User: A glutamate on a helix of bacterial small ribosomal subunit protein bS18 touches both chains of my starting antibody Fv.

The target sequence: MQKKRKPRKLPPVKTNDPFVKAGTQPTYKQPEELAPYLSDRGKIMPKSRTGLTAKTQRRLAREVKRARHLALLPFVSGQR

The starting Fv: VH: EVQLLESGGDLIQPGGSLRLSCAASGVTLSKHMMSWVRQAPGKGLEWVSIIFGARYIKYADSVKGRFTISRDNSKNTLYLQMHSLRAEDTAVYYCARLLGSSGMDVWGKGTTVTVSS VL: DIVMTQSPSFLSASVGDRVTITCRASQGVGFVLAWYQQKPGKAPKLLIQAADTLQSGVPSRFSGSGSGTEFTLTISSLQPEDFATYYCQQGLRLPYTFGQGTKVEIK

Co-folded model of the target and the binder:
């Protein structure tokens, strides 16, 4: 696994965005739908890992910030 | 060591009430999403309720209006107050901590609720 | 509600066998899928989170794959302690839903 992120012509990564498929968007009002996209350290996973479209990824980031500000998500996920 | 221990399960008649407790050690409950999950005898797993923080609380439709999830931070204890119990509520009840990415990584050993006439 | 369907519901196998269990979601759940092991009289134990991420302390013979609507749990060489019931669970949308379970028994 030493050659990832090199310039090359690969097929586009298949999008597997459940929000797009359902016709919905990430929202701070449903923090349980945001939490799976956070790492053990509470960082938002990169788009290559989430499989979200660029639009959904940007919205996820904004809604996570809102949820944390409103105390609907912890600032550190998976903490003991 | 993170541990969850449920208690309060009992044999009760339909229409009765029970309060389940989930005492935690090695973890601060208020920092995590916590769930109740139940399992009827010989059956699969059914999510019941989730709580996070002071304000985020959700229920399965089958228990909405009858069950109330709560947390006492000073005792580091999660509760499930159950009213209007039905035979279909007969199950082992587990409390579980949600891991942020998809799953429940810590489970209690369960407490048994039996509702029979 | 997202319905989770496991296949097979029962599986008879010998120690050393490669075992594969499939889980299908009625709607796409991305990678937000967990696998649990449950032995009689015990609570479920988380094996795999996020479709493919092995939990600490879980033997490397367990692996998960898939995304969207189709997921697979694989045990590369079944051990005596692996005879149990296995559940998948989607964690993307409430209500959280579990598959009906796959009981792995001694052949």

How does the Fv sit?

Advisor: All structures and outcomes here are model predictions, and experiments could show otherwise. Numbering is sequential along each chain. That glutamate, the target's E32, meets heavy-chain M33 and Y56 and light-chain L94. Heavy-chain loops also reach the target's L72 to P74, while light-chain loops cover its P18, P36 and Y37. Each variant is compared with the parent, the best design so far.

User: Heavy-chain V27 rests on the target's R80 and heavy-chain F52 on L72, L73 and P74; light-chain G28 grazes P18. Do heavy-chain V27T and F52R with light-chain G28R improve predicted binding?

Advisor: No, predicted binding declines sharply, and no reliable pose emerges. Arginine may suit that nonpolar patch poorly, but the three swaps cannot be separated.

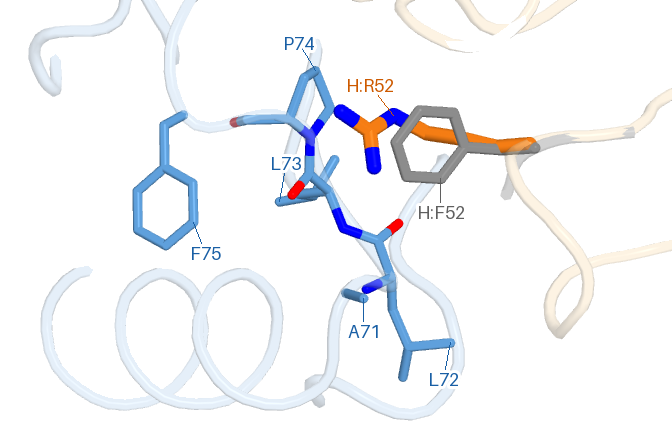
Heavy-chain F52R laid onto the parent's pose near the target's L72 to P74, with the old side chain gray, the new one orange and target residues blue. In every panel, a dashed line is a polar contact in that particular model; some don't hold up in repeat predictions, and the text doesn't count them.

User: Heavy-chain G100 and S101 skim the target's A35 and P36, and light-chain D52 forms a salt bridge with R49. What's the verdict on heavy-chain G100L and S101I with light-chain D52F?

Advisor: Unfavourable, with much weaker predicted binding and an uncertain placement. Phenylalanine cannot keep the salt bridge, and two bulky residues may crowd CDR-H3.

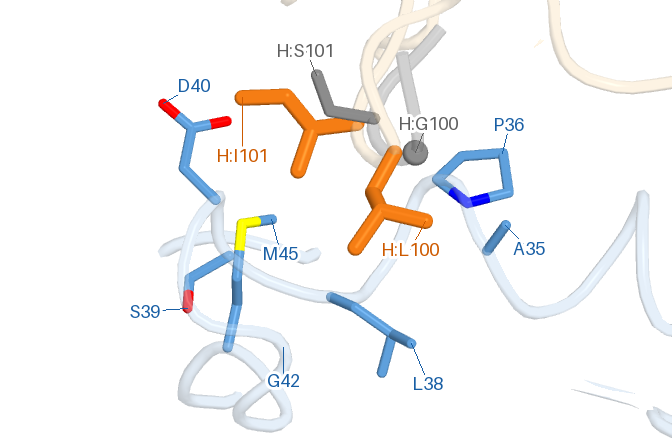
Heavy-chain G100L and S101I beside the target's A35, P36 and L38.

User: In the light chain, V32 contacts the target's P36, L94 contacts E32, and Y96 brushes it. R93 hydrogen-bonds to T24 and the P18 backbone and pairs with E33. True or false: light-chain V32I, R93Y, L94I and Y96H would boost predicted affinity.

Advisor: False; predicted affinity drops steeply. The complex is too uncertain to read, though losing the arginine's charge and hydrogen bonds is one plausible cost.

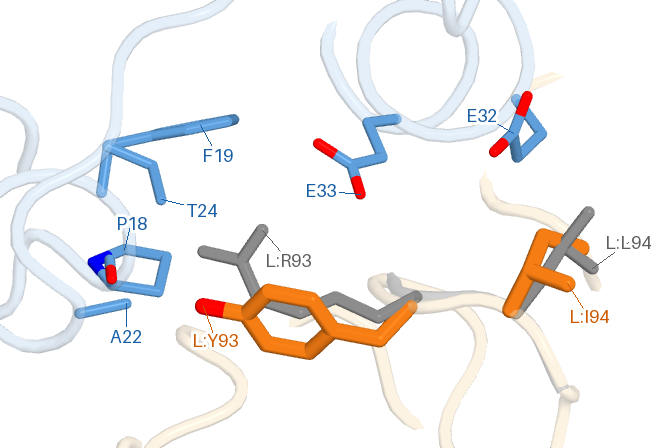
Light-chain R93Y and L94I laid onto the parent's pose near the target's P18, T24, E32 and E33.

User: Heavy-chain Y56 lies against the target's P31 and hydrogen-bonds to E32; light-chain L92 covers P18 and Y37. Heavy-chain G26 just reaches R80, as light-chain Y96 does E32. Would heavy-chain G26Y and Y56R with light-chain L92H and Y96R help or hurt?

Advisor: Hurt, the predictions say. With no settled pose, contacts cannot explain it, but adding arginines near the acidic E32 is evidently not enough here.

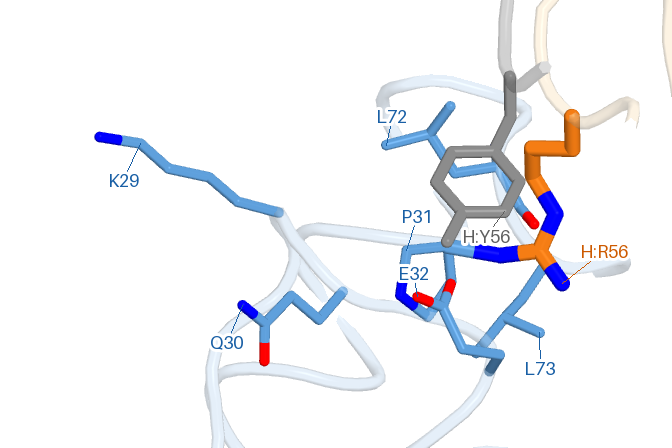
Heavy-chain Y56R near the target's P31, E32 and L72.

User: Would one anticipate weaker predicted binding from heavy-chain S101R with light-chain L92E and L94I? The serine skims the target's A35, P36, L38 and M45; the leucines cover P18 and Y37, and E32, respectively.

Advisor: Yes, predicted binding is much weaker, without a dependable pose. Two charges arrive beside largely nonpolar surface, where shedding their water could be costly.

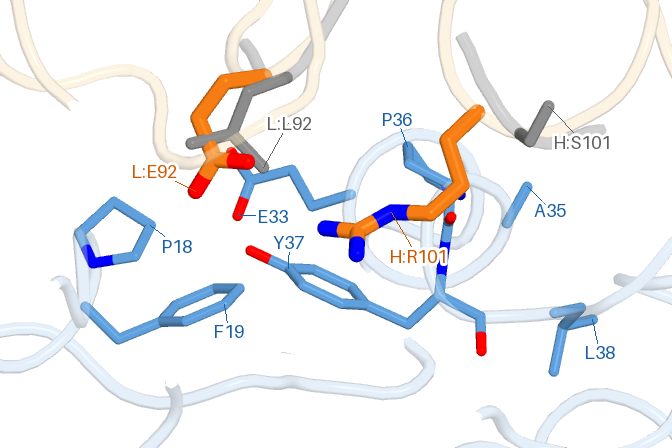
Heavy-chain S101R and light-chain L92E laid onto the parent's pose near the target's P18 and A35 to L38.

User: Verdict on heavy-chain F52W and Y56D with light-chain G30N? F52 covers the target's L72 to P74, Y56 meets P31 and E32, and G30 brushes N16 and P18.

Advisor: Detrimental in the predictions, and the docking is unresolved. Aspartate might repel the target's E32, or tryptophan might fit awkwardly.

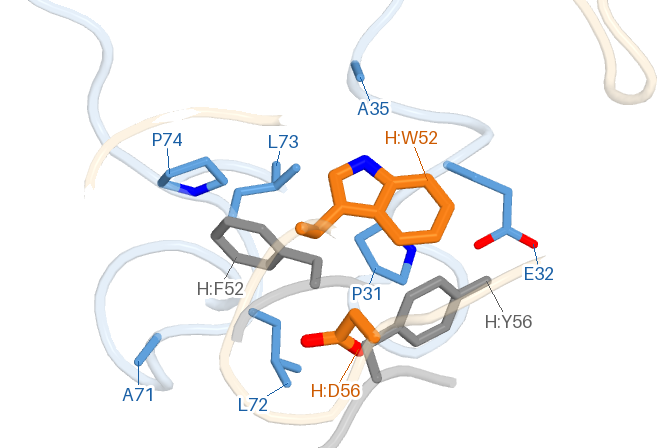
Heavy-chain F52W and Y56D beside the target's E32 and L72 to P74.

User: Heavy-chain G100 grazes the target's A35, P36 and S77. Light-chain F31 sits on Y37, M45 and T50, and L92 on P18 and Y37. Does heavy-chain G100E with light-chain F31I and L92V improve predicted binding?

Advisor: No, predicted binding declines. E100 meets the target's A35, V92 keeps only P18, and I31 trades its three partners for R49. Light-chain V32 picks up Y37, but the smaller side chains probably cover this patch less well.

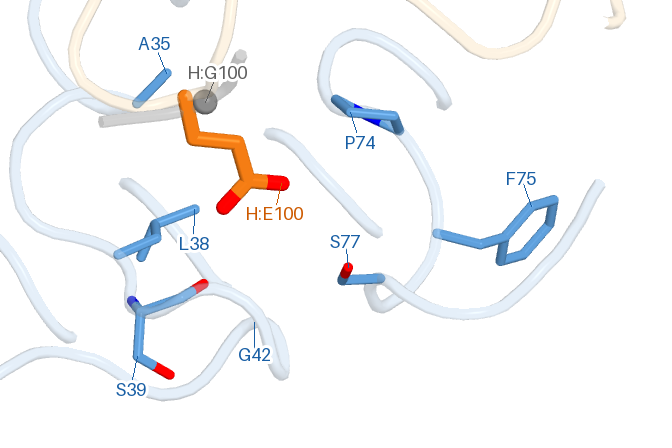
Heavy-chain G100E near the target's A35, L38 and S77.

User: Light-chain L94 leans on the target's E32. What's the verdict on L94P alone?

Advisor: Unfavourable, with weaker predicted binding and no trustworthy pose. Proline shortens the side chain and restricts the backbone, so it may lose that contact or distort CDR-L3.

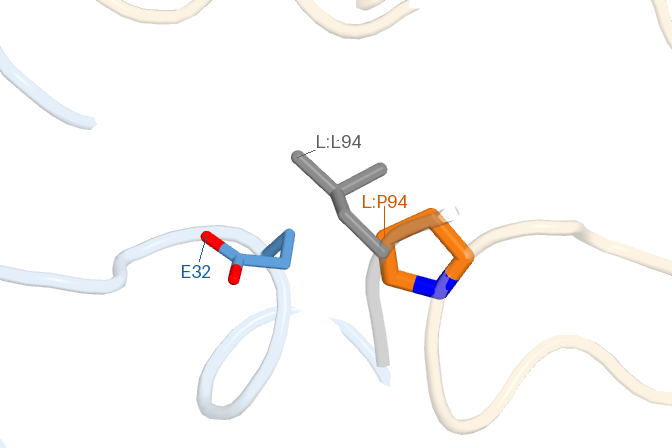
Light-chain L94P beside the target's E32.

User: True or false: light-chain V32I, L92A, L94F and Y96F would raise computed affinity. V32 touches the target's P36, L92 touches P18 and Y37, and L94 and, faintly, Y96 touch E32.

Advisor: False; computed affinity falls a long way, and the Fv finds no clear position. Alanine offers little surface for packing, though any of the four could contribute.

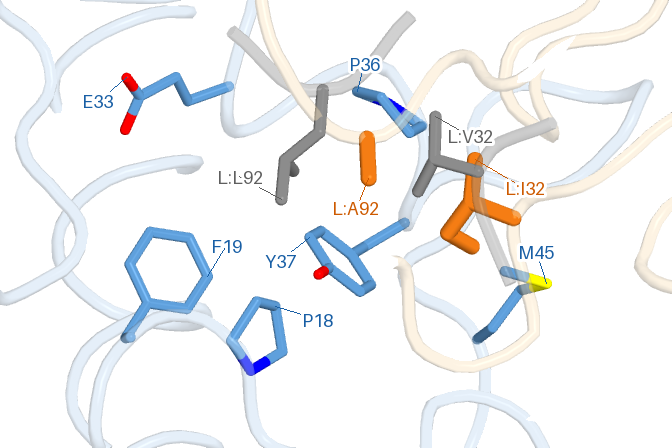
Light-chain L92A and V32I near the target's P18, P36 and Y37.

User: Heavy-chain K58 has no steady partner, and heavy-chain S101 skims the target's A35, P36, L38 and M45. Light-chain G91 grazes E32 and P36, while R93 bonds to P18, T24 and E33. Would heavy-chain K58R and S101A with light-chain G91T and R93K help or hurt?

Advisor: Hurt, as modelled. R58, A101 and T91 make only glancing contacts, and K93 holds none of the arginine's partners. Positive charge alone may not replace arginine's reach and multiple hydrogen-bond donors.

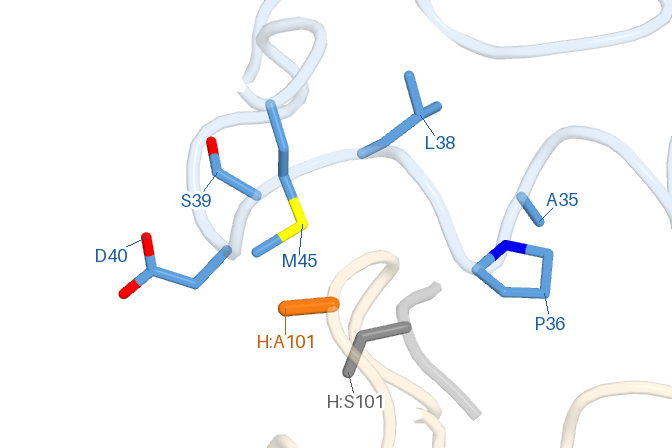
Heavy-chain S101A beside the target's A35, P36, L38 and M45.

User: Would one anticipate weaker modelled binding from heavy-chain Y56E with light-chain V29I, V32T and L92K? Y56 meets the target's P31 and E32, V29 brushes P18, V32 contacts P36, and L92 covers P18 and Y37.

Advisor: Yes, modelled binding is weaker, with the arrangement left uncertain. An acid beside the target's E32 and a lysine on nonpolar surface are both suspects.

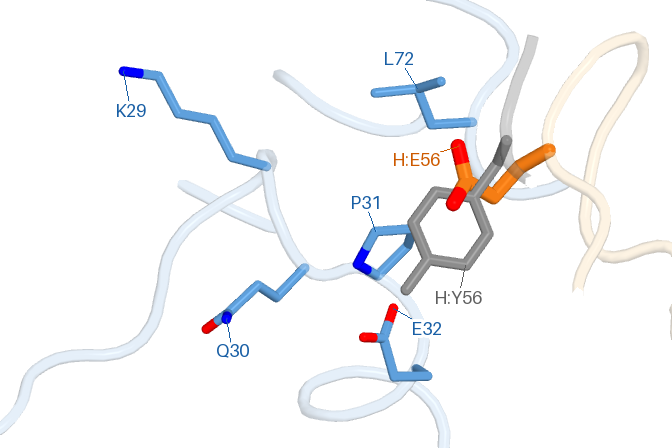
Heavy-chain Y56E near the target's P31 and E32.

User: Verdict on heavy-chain K58R and S101A with light-chain G30Q? K58 is unpartnered, S101 skims the target's L38 and nearby residues, and G30 grazes N16 and P18.

Advisor: Beneficial in the predictions, so this becomes the parent. R58 forms a salt bridge with the target's E32, and A101 a backbone-to-backbone hydrogen bond with L38. Q30 lies against P18 and Y37 and hydrogen-bonds to Y37 and the T50 backbone, while light-chain L92 shifts onto P36. Glutamine plausibly fills space glycine leaves empty. Both heavy-chain swaps also appear in the earlier losing set with light-chain G91T and R93K, so context matters.

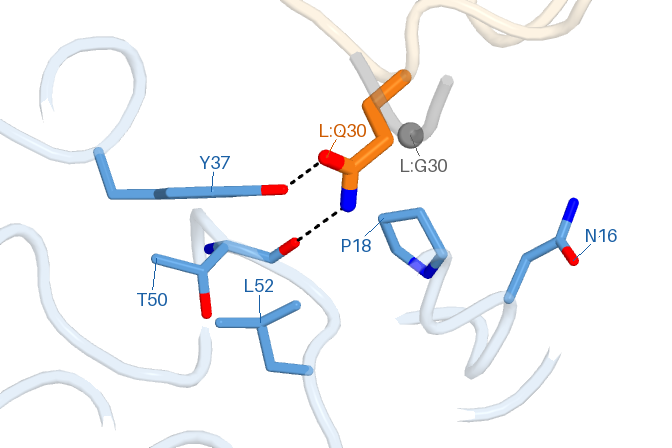
Light-chain G30Q beside the target's P18, Y37 and T50.

User: Heavy-chain H32 brushes the target's S77 and Q79, L99 rests on D40, and D105 is unpartnered; light-chain L94 contacts E32. Do heavy-chain H32Y, L99H and D105E with light-chain L94K improve predicted binding?

Advisor: No, predicted binding declines sharply. Y32 stays peripheral and H99 adds a hydrogen bond to the target's D40 backbone, but E105 brings negative charge near D40 and K94 loses E32. Repulsion and lost packing probably outweigh the new bond.

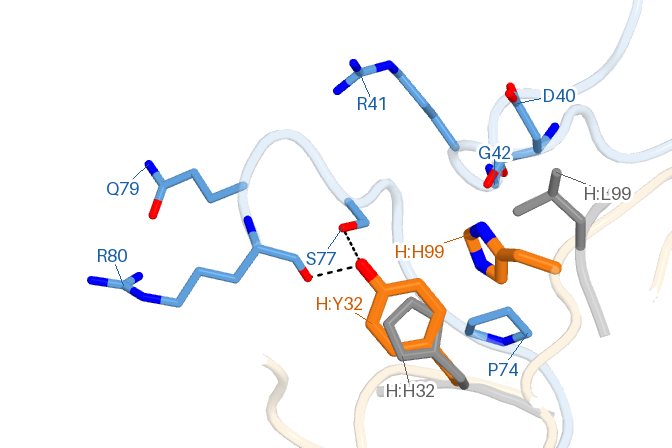
Heavy-chain L99H and H32Y near the target's D40, S77 and Q79.

User: Light-chain L92 now sits on the target's P36. What's the verdict on L92F alone?

Advisor: Favourable: predicted binding improves, and the swap is carried forward. F92 settles on the target's P18 instead, and light-chain R93 gains packing against E33. Aromatic faces stack well on proline rings, which likely explains the gain.

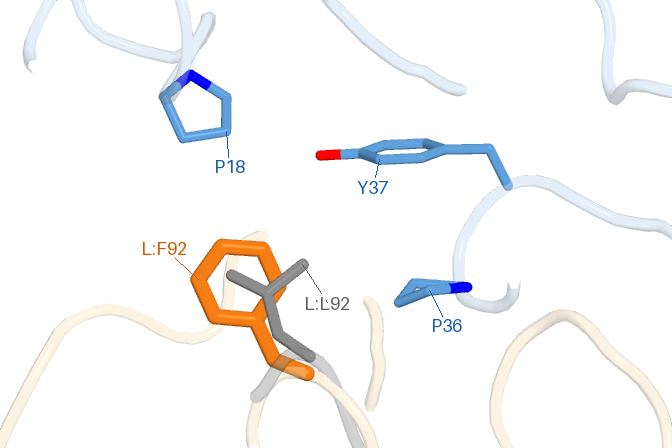
Light-chain L92F beside the target's P18, P36 and Y37.

User: Heavy-chain G53 grazes the target's A71, L72 and L73. True or false: G53I would boost modelled affinity.

Advisor: False; modelled affinity goes down. I53 contacts all three plus P74, but heavy-chain M33 loses P74 and heavy-chain F52 exchanges A35 for P31. The added bulk seems to displace its neighbours, and the loop may need glycine's flexibility.

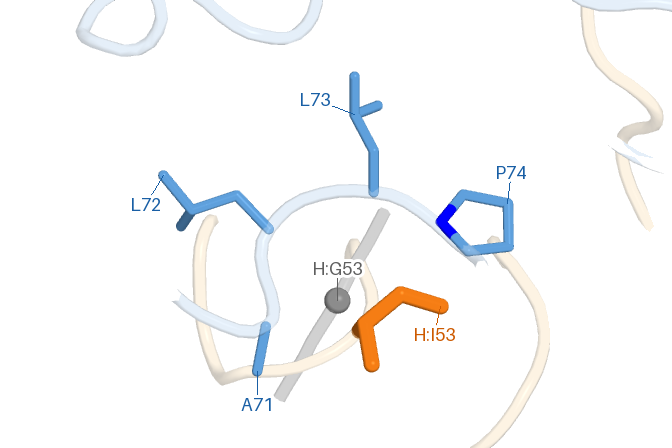
Heavy-chain G53I against the target's A71 to P74.

User: In the heavy chain, T28 brushes the target's R80 and K31 skims P74 to S77. R55 touches A71 and bonds to it through the backbone; Y56 covers P31, E32 and L72, hydrogen-bonding to E32. Would heavy-chain T28W, K31R, R55K and Y56S help or hurt?

Advisor: Help, by prediction, and all four join the parent. W28 and R31 touch only lightly, and K55 preserves the A71 contacts. S56 leaves E32, staying against L72 and hydrogen-bonding to its backbone, while the salt bridge from heavy-chain R58 to E32 shows up again. Serine may make room for that arginine, though no swap is isolated.

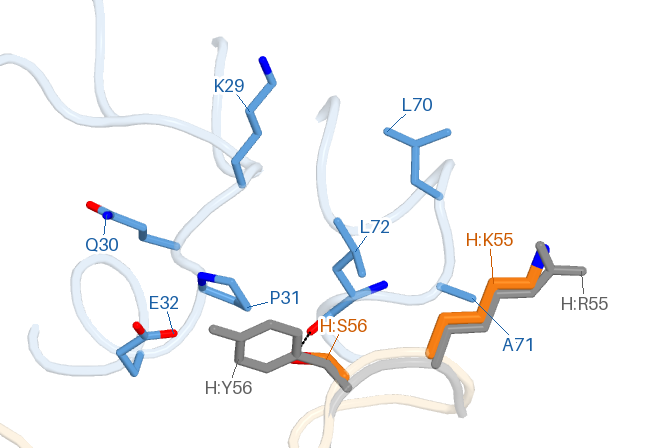
Heavy-chain Y56S and R55K near the target's E32, A71 and L72.

User: Heavy-chain F52 now contacts the target's E32, A35 and L73. Would one anticipate weaker computed binding from F52A?

Advisor: Yes, computed binding is weaker. A52 only grazes L72 to P74. Light-chain R93 gains a salt bridge with E33, but that apparently cannot repay the ring's lost packing.

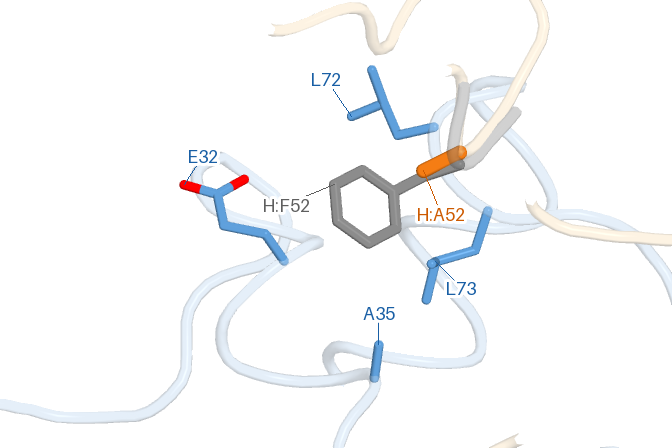
Heavy-chain F52A near the target's E32, A35 and L73.

User: Verdict on heavy-chain F52W and G100R with light-chain T53D and G91S? F52 contacts the target's E32, A35 and L73; G100 skims A35, P36 and L38; T53 brushes R49, and G91 brushes P36.

Advisor: Strongly detrimental in the predictions. W52 loses A35, D53 has no steady partner, and S91 changes little. R100 spreads over L38, S39, D40 and G42, while heavy-chain A101 loses its L38 backbone bond, suggesting that the arginine pushes CDR-H3 out of place.

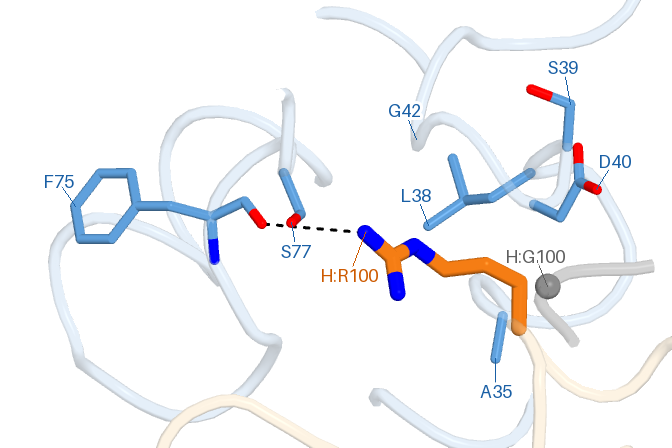
Heavy-chain G100R beside the target's L38, S39, D40 and G42.

User: Which design comes out best?

Advisor: The one with heavy-chain T28W, K31R, R55K, Y56S, K58R and S101A and light-chain G30Q and L92F. Its predicted binding is far better than the start's, with a confidently modelled interface.

Its sequence: VH: EVQLLESGGDLIQPGGSLRLSCAASGVWLSRHMMSWVRQAPGKGLEWVSIIFGAKSIRYADSVKGRFTISRDNSKNTLYLQMHSLRAEDTAVYYCARLLGASGMDVWGKGTTVTVSS VL: DIVMTQSPSFLSASVGDRVTITCRASQGVQFVLAWYQQKPGKAPKLLIQAADTLQSGVPSRFSGSGSGTEFTLTISSLQPEDFATYYCQQGFRLPYTFGQGTKVEIK

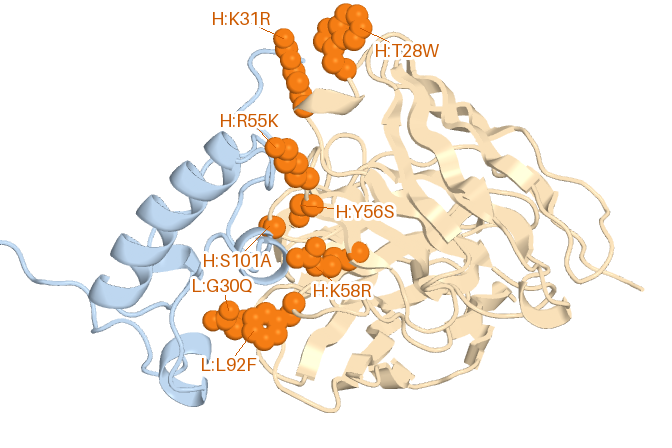
The whole final complex, with the target pale blue, the binder pale orange and side chains that differ from the start as orange spheres.

User: What does this target want from a binder?

Advisor: The predictions favor aromatic packing supported by well-placed polar contacts. Single swaps give the firmest evidence: phenylalanine at light-chain 92 for the target's P18, phenylalanine at heavy-chain 52 for E32, A35 and L73, leucine over proline at light-chain 94, and glycine over isoleucine at heavy-chain 53.

Combined swaps suggest glutamine at light-chain 30 and phenylalanine at 31 around the target's Y37 and T50, and arginine at light-chain 93 beside E33. In the heavy chain, they favor arginine at 58 for the target's E32, serine at 56 for the L72 backbone, and small residues at 100 and 101, letting the backbone reach L38.

The predictions argue against acids near the target's E32 or D40, charges on its nonpolar patches, and bulk at heavy-chain 53, 100 or 101, where new contacts can cost existing ones.